# Antibody Fv design against a YARHG domain-containing protein

This site asks a binder to meet opposite charges on one largely helical surface. Acidic side chains lie a few turns from basic ones, with hydrophobic and aromatic patches among them, so polar pairing and packing must be satisfied together. The target is a YARHG domain-containing protein from a Gammaproteobacteria bacterium. Structures and outcomes here all come from computer prediction, and none has been measured in an assay.

Target sequence: MNIPISVSECEQIGRFHYLLASGHYNGDGQMTAVEKKEFFIDARHWFERAYVYGGSDFSRRYTKICEEHIAELNKKCRPAPALYAVQTNA

Starting Fv: VH: EVQLVESGGGLVQPGKSLKLSCEASGFSFRYYNMHWVRQAPGRGLESVAYIDAGGSDIKYADAVKGRFTVSRDNAKNLLFLQMNILKSEDTAMYYCARLRPSSSYWGQGTMVTVSS VL: DIQMTQSPSSLPASLGDRVTINCQASQDIYDDLNWYQQKPGKAPKLLIYYANYLADGVPSRFSGSGSGRDSSFTISSLESEDIGSYYCQQSYSSPYTFGPGTKLEIK

The predicted pose of the binder on its target:
């Protein structure tokens, strides 16, 4: 039986991915820009879900913060390709 | 430079055991959840096992629960699948995979054939 | 486990055609639905994630949509390199599960 993921759990998952992407858990290693982008994309997704279903201002703010990180990482790697771009709502 | 290399496949009789290994390189293995996915010849993809980065959250497909055990050694960048009580329906190519929604990396697979 | 279904199971199509593949989950998976392409003898390749985002390097002729239990995948104009099998995959709950696949063929 699947138990639905709560809004609080969505927010916790978002926080974990955000902290991982931000280097909070990087003791001995460094993540590449591509790896950080992947974790920020997942963090954004979980925060957005928490906001949509729970209305949390914290999750709304961090959805936006993650979008900004993703956009910055795309610039460092290369210009956004015509085929795909990480969208920001600035 | 993400690389995943499976090994340990082969021909084995029903009821016997086999242990698969996957060597990871080119990424910080300890931060990634890992998966075993199989594909029977001419058939579709089927998830087998999941293990989180820390090794504490483990899930199995219903078809293999109680028979298969996934484990990892983060110091050596290794993922394992211990397969016990093998059945003919376990015959498949077994892939080691690093799966995230936004990215995926797969090994070349190792073939397991369960036949008398 | 969350069961995934796909339709059609086999899809003959001509170059330049618009191709649509449908996927259905046994429960609400929100937009945690991804699409993979597999060529014979090769590992699967991610095309679409979170229902409608293109993976890096994937051509814009590929697209996806959907939420809840129902999702679809579209190739706007089929090219010869698009031949292969296509799988939806839910990433809502571990273990991630795949649809049974759609074999796309040139007729």
């Amino acid at each position: 039986m699947n138990i639905p993921i709560s809004v609080s759990e969505c927010e916790q998952i978002g926080r974990f991915h955000y902290l991982l992407a931000s280097g909070h858990y990087n003791g001995d290693g460094q993540m590449t820009a591509v790896e950080k982008k992947e974790f920020f994309i997942d963090a954004r997704h979980w925060f957005e879900r928490a906001y949509v279903y729970g209305g949390s201002d914290f999750s709304r703010r961090y959805t936006k913060i993650c979008e900004e990180h993703i956009a910055e990482l795309n610039k460092k790697c290369r210009p956004a390709p015509a085929l795909y771009a990480v969208q920001t709502n600035a | 430079e993400v690389q995943l290399v499976e090994s340990g496949g082969g021909l084995v009789q029903p009821g016997k055991s086999l242990k698969l290994s996957c060597e990871a390189s080119g990424f910080s293995f300890r931060y990634y959840n890992m998966h075993w996915v199989r594909q029977a010849p001419g058939r579709g993809l089927e998830s087998v096992a999941y293990i989180d980065a820390g090794g504490s959250d483990i899930k199995y497909a219903d078809a293999v629960k109680g028979r298969f055990t996934v484990s990892r050694d983060n110091a050596k960048n290794l993922l394992f699948l211990q397969m016990n009580i093998l059945k003919s329906e376990d015959t498949a190519m077994y892939y080691c995979a690093r799966l995230r929604p936004s990215s995926s990396y797969w090994g070349q697979g190792t073939m397991v054939t369960v036949s008398s | 486990d969350i069961q995934m279904t796909q339709s059609p199971s086999s899809l003959p199509a001509s170059l330049g055609d618009r191709v649509t593949i449908n996927c259905q989950a046994s429960q609400d998976i929100y937009d945690d639905l991804n699409w993979y392409q597999q060529k014979p003898g090769k590992a699967p390749k991610l095309l679409i994630y979170y229902a409608n985002y293109l993976a890096d390097g994937v051509p814009s002729r590929f697209s996806g949509s959907g939420s809840g239990r129902d999702s679809s995948f579209t190739i706007s104009s089929l090219e010869s390199e698009d031949i292969g099998s296509y799988y939806c995959q839910q990433s809502y709950s571990s273990p991630y599960t795949f649809g049974p696949g759609t074999k796309l063929e040139i007729k």

Numbering is sequential along each chain. Binder residues are marked heavy or light, and all others belong to the target. Each variant is built on, and compared with, the best design so far.

Variant 1. Heavy S28M + light D31N. Heavy S28 in CDR-H1 only grazes Q30 and E35, while light D31 in CDR-L1 forms a salt bridge with R49. With these changes, affinity for the target is predicted to increase, and both are carried forward. Heavy M28 packs against the target loop at G29, and light N31 holds R49 by a hydrogen bond. The longer methionine may add useful packing, and the amide may suffice beside the charged light D32, but their effects cannot be separated.

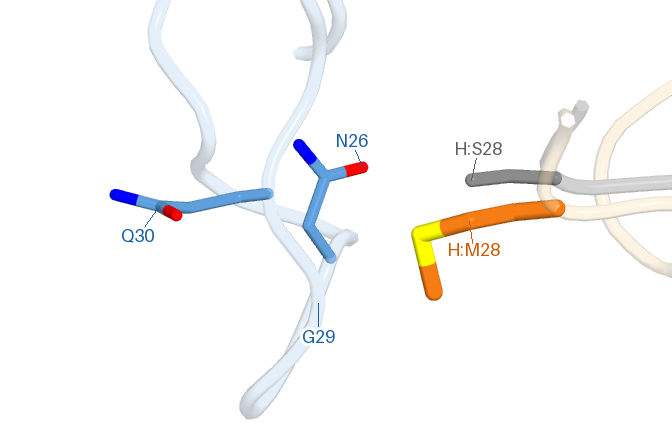
Heavy S28M is shown near N26, G29 and Q30, with the old side chain gray, the new one orange and target residues blue. In every panel, a dashed line is a polar contact in that particular model; the discussion ignores those that don't recur across predictions.

Variant 2. Heavy Y31F + light N31Y. Heavy Y31 hydrogen-bonds to the target backbone at Y25 and N26, and light N31 bonds to R49. All told, this variant is predicted to bind more weakly. Heavy F31 packs against L20, Y25, N26 and M31, but light Y31 finds no stable partner, and light Y92 loses its bond to the I5 backbone. Both changes give up hydrogen bonds, though only the heavy one offers packing in return.

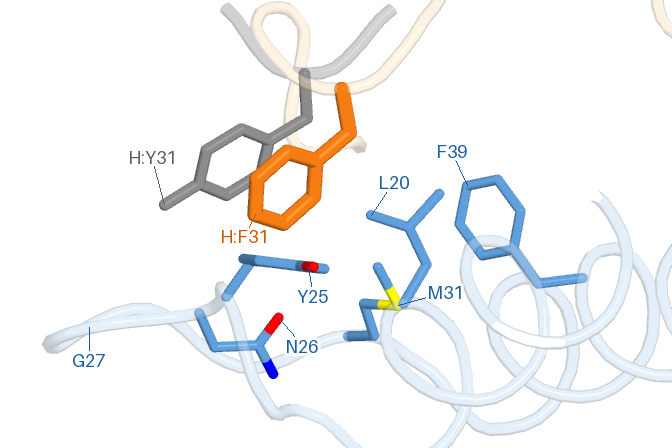
Heavy Y31F is shown with L20, Y25, N26 and M31.

Variant 3. Heavy S103K + light Y50Q. Heavy S103 in CDR-H3 hydrogen-bonds to E38. Light Y50 in CDR-L2 lies against I41 and H45 and bonds to D42. What the pair does in the model is sharply reduce binding. Heavy K103 touches E38 without forming a salt bridge, and light Q50 contacts H45 but neither I41 nor D42. Glutamine probably cannot cover the helix as the tyrosine does, although the lysine may share the blame.

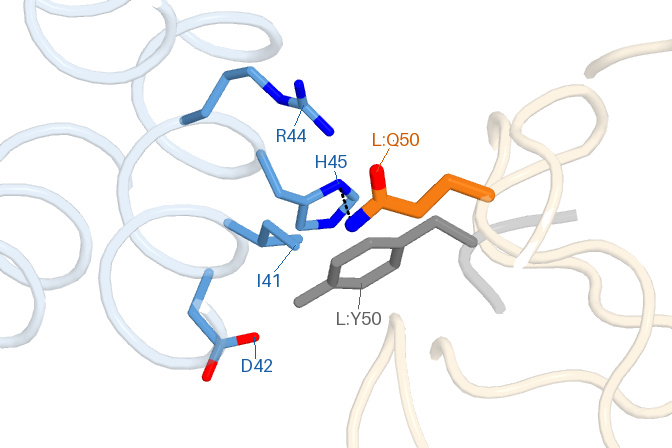
Light Y50Q is shown with I41, D42, R44 and H45.

Variant 4. Light N31Y. The asparagine, which hydrogen-bonds to R49, is changed alone this time. Afterward, predicted affinity is much lower. The tyrosine merely brushes H45 and Y53, and light Y92 again loses its bond to I5. A large ring seems unable to replace the short polar link to R49, so this change could account for the loss in variant 2.

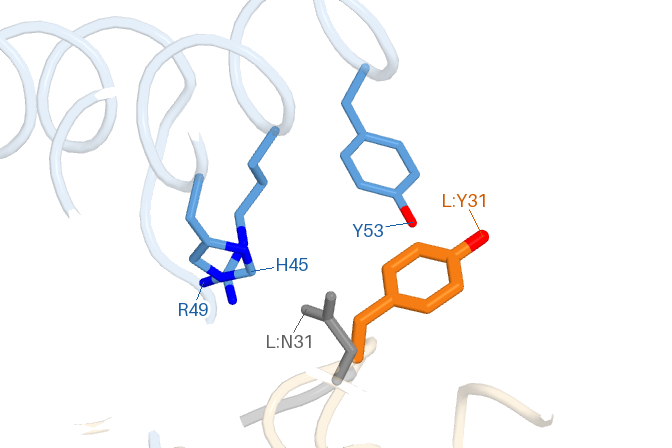
Light N31Y is shown with H45, R49 and Y53.

Variant 5. Light Y30G. This CDR-L1 tyrosine rests against R49 and Y53 of the target. With glycine in its place, affinity is expected to decrease. Light G30 hardly reaches R49, and the bond from light Y92 to I5 disappears. The ring likely matters as a flat surface for the arginine and the target tyrosine to pack against.

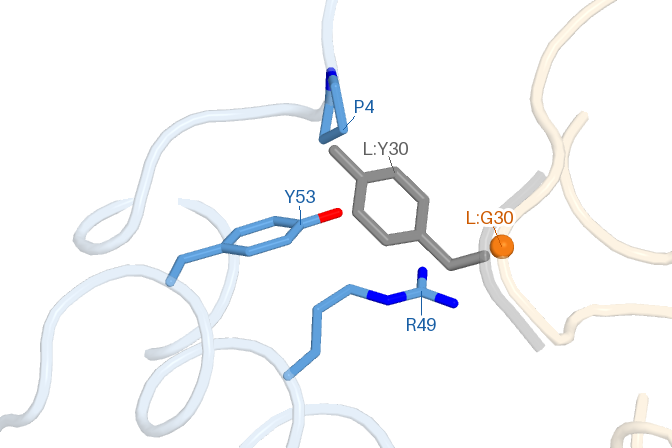
Light Y30G is shown with P4, R49 and Y53.

Variant 6. Light Y50R + light Y53F. Light Y50 contacts I41, D42 and H45, and light Y53 packs against R44. Overall, the variant is computed to bind far more weakly. Light R50 bonds to H45 but brings a positive charge close to R44, and light F53 has no lasting contact. Light N31 and light Y49 also let go of R49 and I41, respectively. Repulsion and the lost D42 bond are plausible causes, though neither change is tested alone.

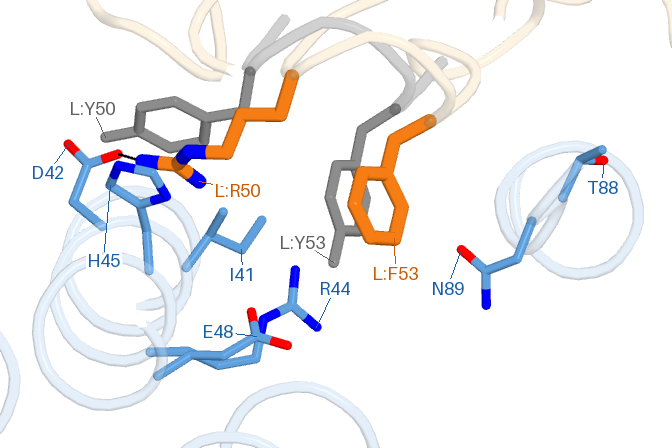
Light Y50R + light Y53F is shown with I41, D42, R44 and H45.

Variant 7. Heavy P101Y + light D32Q. Heavy P101 in CDR-H3 just skims D42, while light D32 bonds to H45 and forms a salt bridge with R49. Their modelled effect is to reduce binding greatly. Heavy Y101 packs against D42. Light Q32 touches W46 and hydrogen-bonds to R49, but the H45 bond goes, as does the link from light N31 to R49. Leaving R49 without an acidic partner probably hurts, and replacing proline may also disturb the loop.

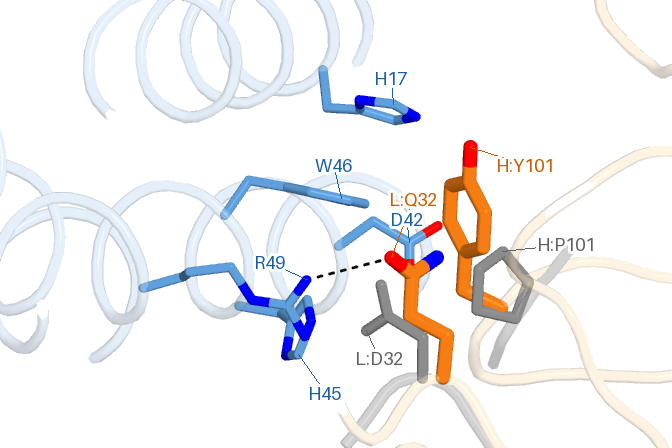
Heavy P101Y + light D32Q is shown with D42, H45, W46 and R49.

Variant 8. Heavy Y31F + heavy S103A. The tyrosine bonds to the backbone at Y25 and N26, and the serine to E38. After these changes, predicted affinity is higher, and both join the best design so far. Heavy F31 sits against L20, Y25, N26 and M31, and heavy A103 still packs against E38. Hydrogen bonds also appear from heavy R100 to H17 and from the heavy M28 backbone to E35. The largely hydrophobic patch may suit phenylalanine, but the gain belongs to the pair.

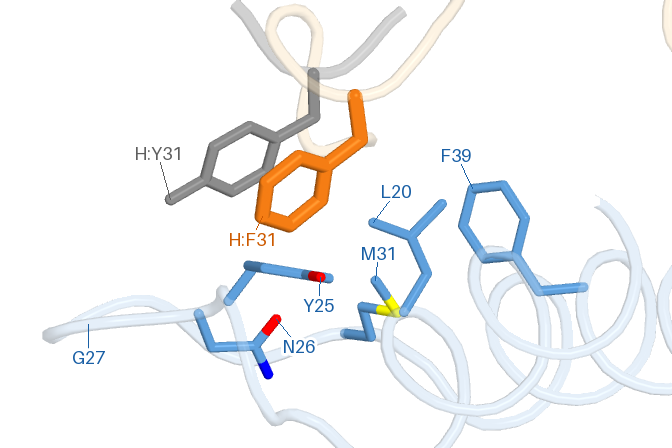
Heavy Y31F is shown among L20, Y25, N26, M31 and F39.

Variant 9. Heavy Y32F + heavy R100K. Heavy Y32 in CDR-H1 bonds to E35 and packs against E35 and F39. Heavy R100 in CDR-H3 bonds to H17, touches F39 and forms a salt bridge with D42. With both replaced, affinity is predicted to decrease. The Fv takes a different pose, with heavy F32 against F16. Heavy K100 keeps the D42 bridge and packs against E38 and F39 but misses H17. Losing the hydroxyl may release an anchor at E35, though either change could have moved the Fv.

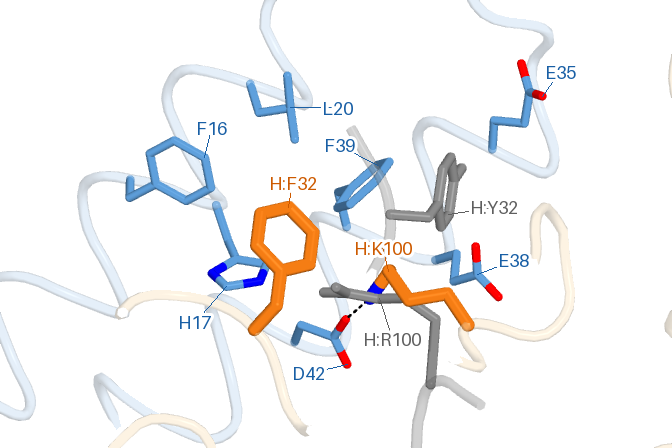
Heavy Y32F + heavy R100K is shown with F16, H17, E35, F39 and D42.

Variant 10. Light D56K. This CDR-L2 aspartate forms a salt bridge with K37. On balance, the variant is predicted to bind about as well as the best design so far, which stays in place. The lysine makes no persistent target contact. The bridge apparently contributes little, perhaps because water competes for both charges.

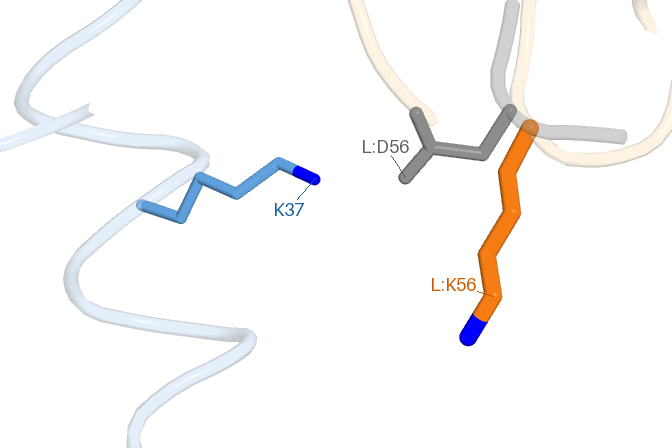
Light D56K is shown with K37.

Variant 11. Light N31L + light Y53I. The asparagine bonds to R49, and the tyrosine lies against R44. What these changes do, by prediction, is reduce binding. Light L31 barely reaches H45, and light I53 has no settled partner. Aliphatic side chains seem poor matches for these arginines, though the cost cannot be divided between them.

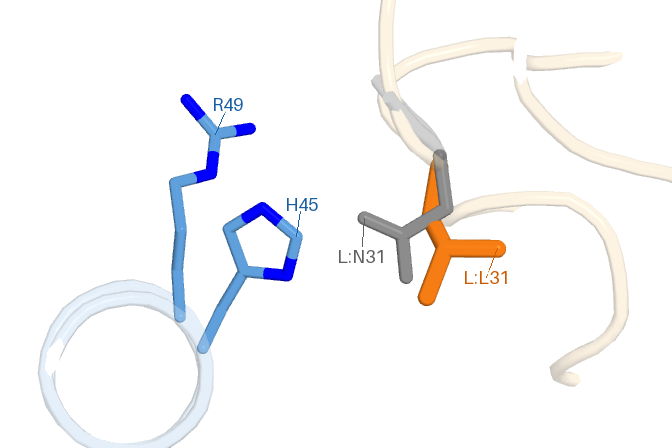
Light N31L is shown with H45 and R49.

Variant 12. Heavy Y32A. The tyrosine bonds to E35 and packs against E35 and F39. After the change, computed affinity is lower. Alanine loses steady contact with the target. New hydrogen bonds from heavy S102 to D42 and heavy Y105 to E38 apparently do not make up for the missing ring and hydroxyl.

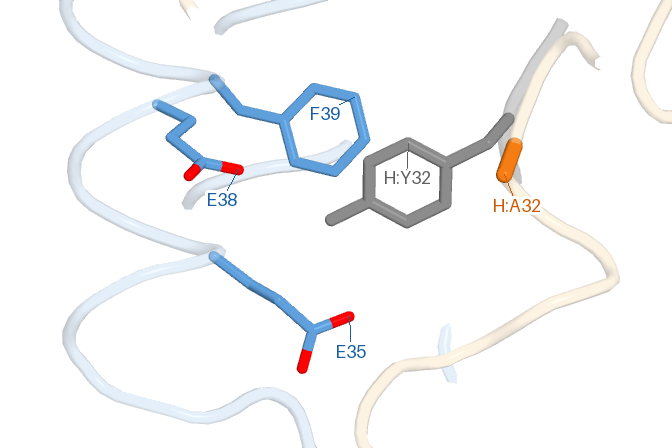
Heavy Y32A is shown with E35, E38 and F39.

Variant 13. Heavy Y32R + light Y49N. Heavy Y32 engages E35 and F39, while light Y49, a framework residue, packs against I41. With this pair, affinity is expected to fall steeply. Heavy R32 touches F39 but forms no salt bridge with the nearby glutamates, and light N49 loses I41. Heavy F31 also comes away from M31. Removing both rings likely costs more than the new bonds from heavy S102 and heavy Y105 return.

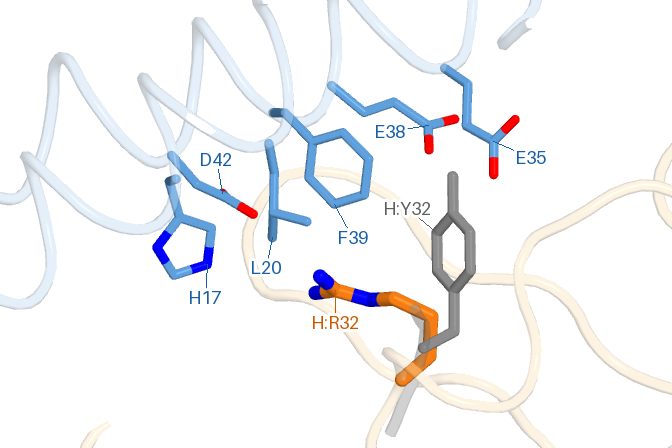
Heavy Y32R is shown with E35, E38, F39 and D42.

Variant 14. Heavy Y32M + light N31Y. The original residues hydrogen-bond to E35 and R49, respectively. Taken as a whole, this variant is predicted to bind much more weakly. The pose shifts, and heavy M32 keeps F39 but not E35. Light Y31 has no stable contact, and light Y92 leaves I5. Since light N31Y is costly alone in variant 4, the methionine's share is uncertain.

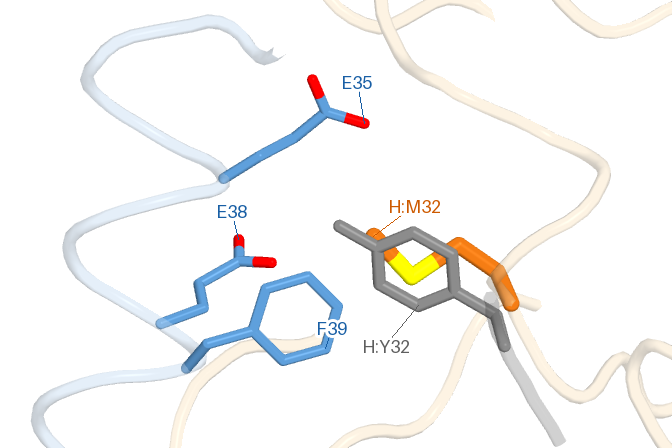
Heavy Y32M is shown with E35, E38 and F39.

Variant 15. Heavy Y32T. Threonine replaces the tyrosine that contacts E35 and F39. Its predicted effect is to reduce binding. Heavy T32 holds no steady contact, and heavy S102 and heavy Y105 gain the same hydrogen bonds as with alanine. A hydroxyl on so short a side chain presumably cannot reach E35.

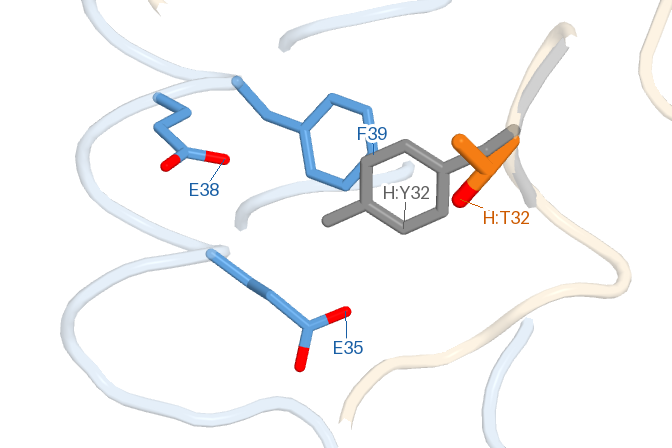
Heavy Y32T is shown with E35, E38 and F39.

Variant 16. Light D32W. The aspartate bonds to H45 and pairs with the charge of R49. After the change, modelled affinity is lower. Tryptophan packs against H45, W46 and R49, but the pose shifts. CDR-H3 gains contacts with E38 and D42, while CDR-H1 loses some with N26 and E35. As in variant 7, added packing seems a poor trade for the carboxylate.

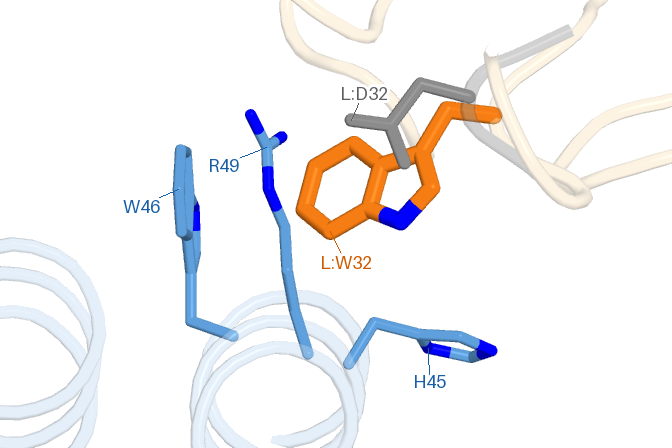
Light D32W is shown with H45, W46 and R49.

Variant 17. Heavy R100K. The arginine contacts H17, F39 and D42, and here heavy Y32 stays in place. With this change, affinity is predicted to increase, and it is carried forward. Lysine keeps the H17 bond, the F39 packing and the D42 bridge, and also packs against E38. Heavy Y32 gains a bond to E38. The slimmer cation may fit this space better, which points to heavy Y32F as the likely problem in variant 9.

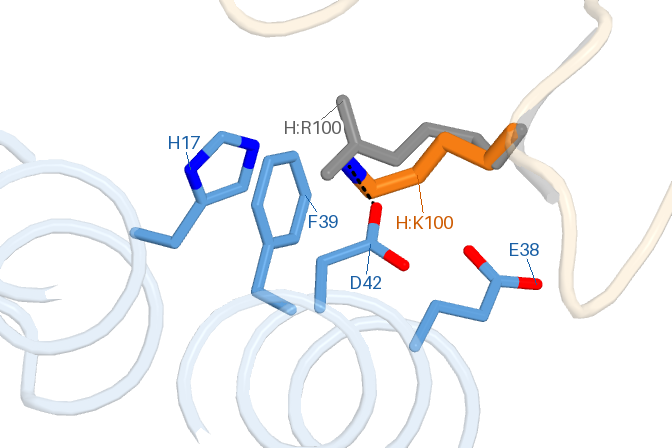
Heavy R100K is shown with H17, E38, F39 and D42.

Variant 18. Heavy S102L. This CDR-H3 serine packs against I41. All told, the variant is predicted to bind more weakly. Leucine touches K37, E38 and I41, and heavy P101 gains packing. However, heavy K100 loses H17, heavy A103 loses E38, and light D56 loses K37. The extra bulk probably nudges the loop away from its better placement.

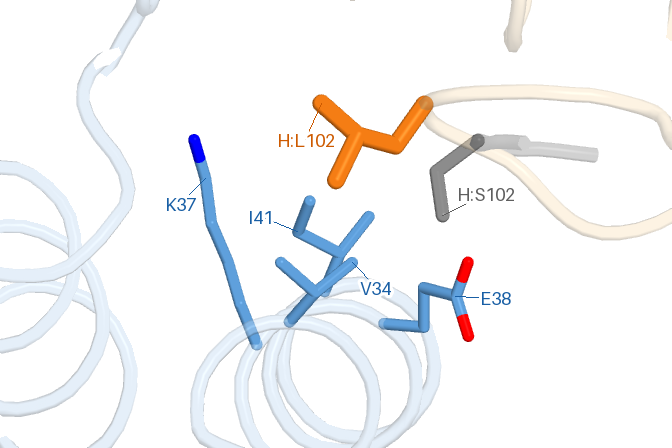
Heavy S102L is shown with V34, K37, E38 and I41, with the old binder laid onto the new pose.

The best design overall is variant 17, which carries heavy S28M + Y31F + R100K + S103A and light D31N. It is predicted to bind far more strongly than the starting Fv, and its interface is modelled with confidence.

Final Fv: VH: EVQLVESGGGLVQPGKSLKLSCEASGFMFRFYNMHWVRQAPGRGLESVAYIDAGGSDIKYADAVKGRFTVSRDNAKNLLFLQMNILKSEDTAMYYCARLKPSASYWGQGTMVTVSS VL: DIQMTQSPSSLPASLGDRVTINCQASQDIYNDLNWYQQKPGKAPKLLIYYANYLADGVPSRFSGSGSGRDSSFTISSLESEDIGSYYCQQSYSSPYTFGPGTKLEIK

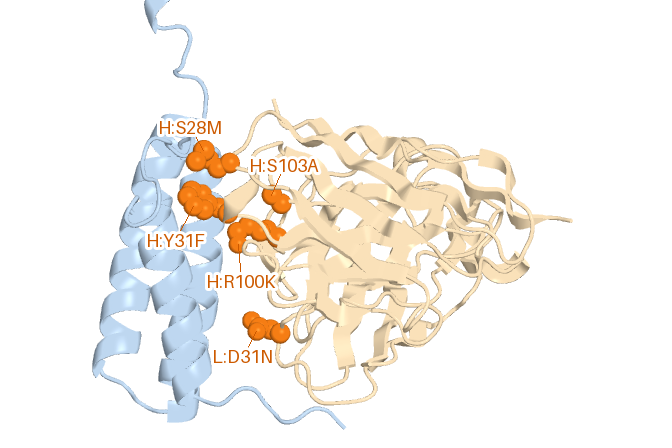
The final complex is shown with the target pale blue, the binder pale orange and the side chains that differ from the start as orange spheres.

On the acidic side of the site, the predictions favor tyrosine at heavy 32, with its ring against F39 and its hydroxyl reaching E35 and E38. They prefer lysine to arginine at heavy 100, between H17 and D42, while heavy R98 pairs with E38. Small residues suit heavy 102 and 103. Methionine at heavy 28 and phenylalanine at heavy 31 cover the target loop from Y25 to M31, although these, like heavy A103 and light N31, are only tested in pairs.

On the basic side, the predictions favor surrounding R49 with an aromatic ring at light 30, a short polar side chain at light 31 and aspartate at light 32, which also bonds to H45. Tyrosines at light 49, 50 and 53 cover the helix from I41 to H45 and appear worth keeping, again on evidence from paired changes. The charge at light 56 seems to matter little.

The predictions argue against replacing heavy Y32, placing a positive charge beside R44, and putting bulky side chains at light 31, light 32 or heavy 102, even where they add packing.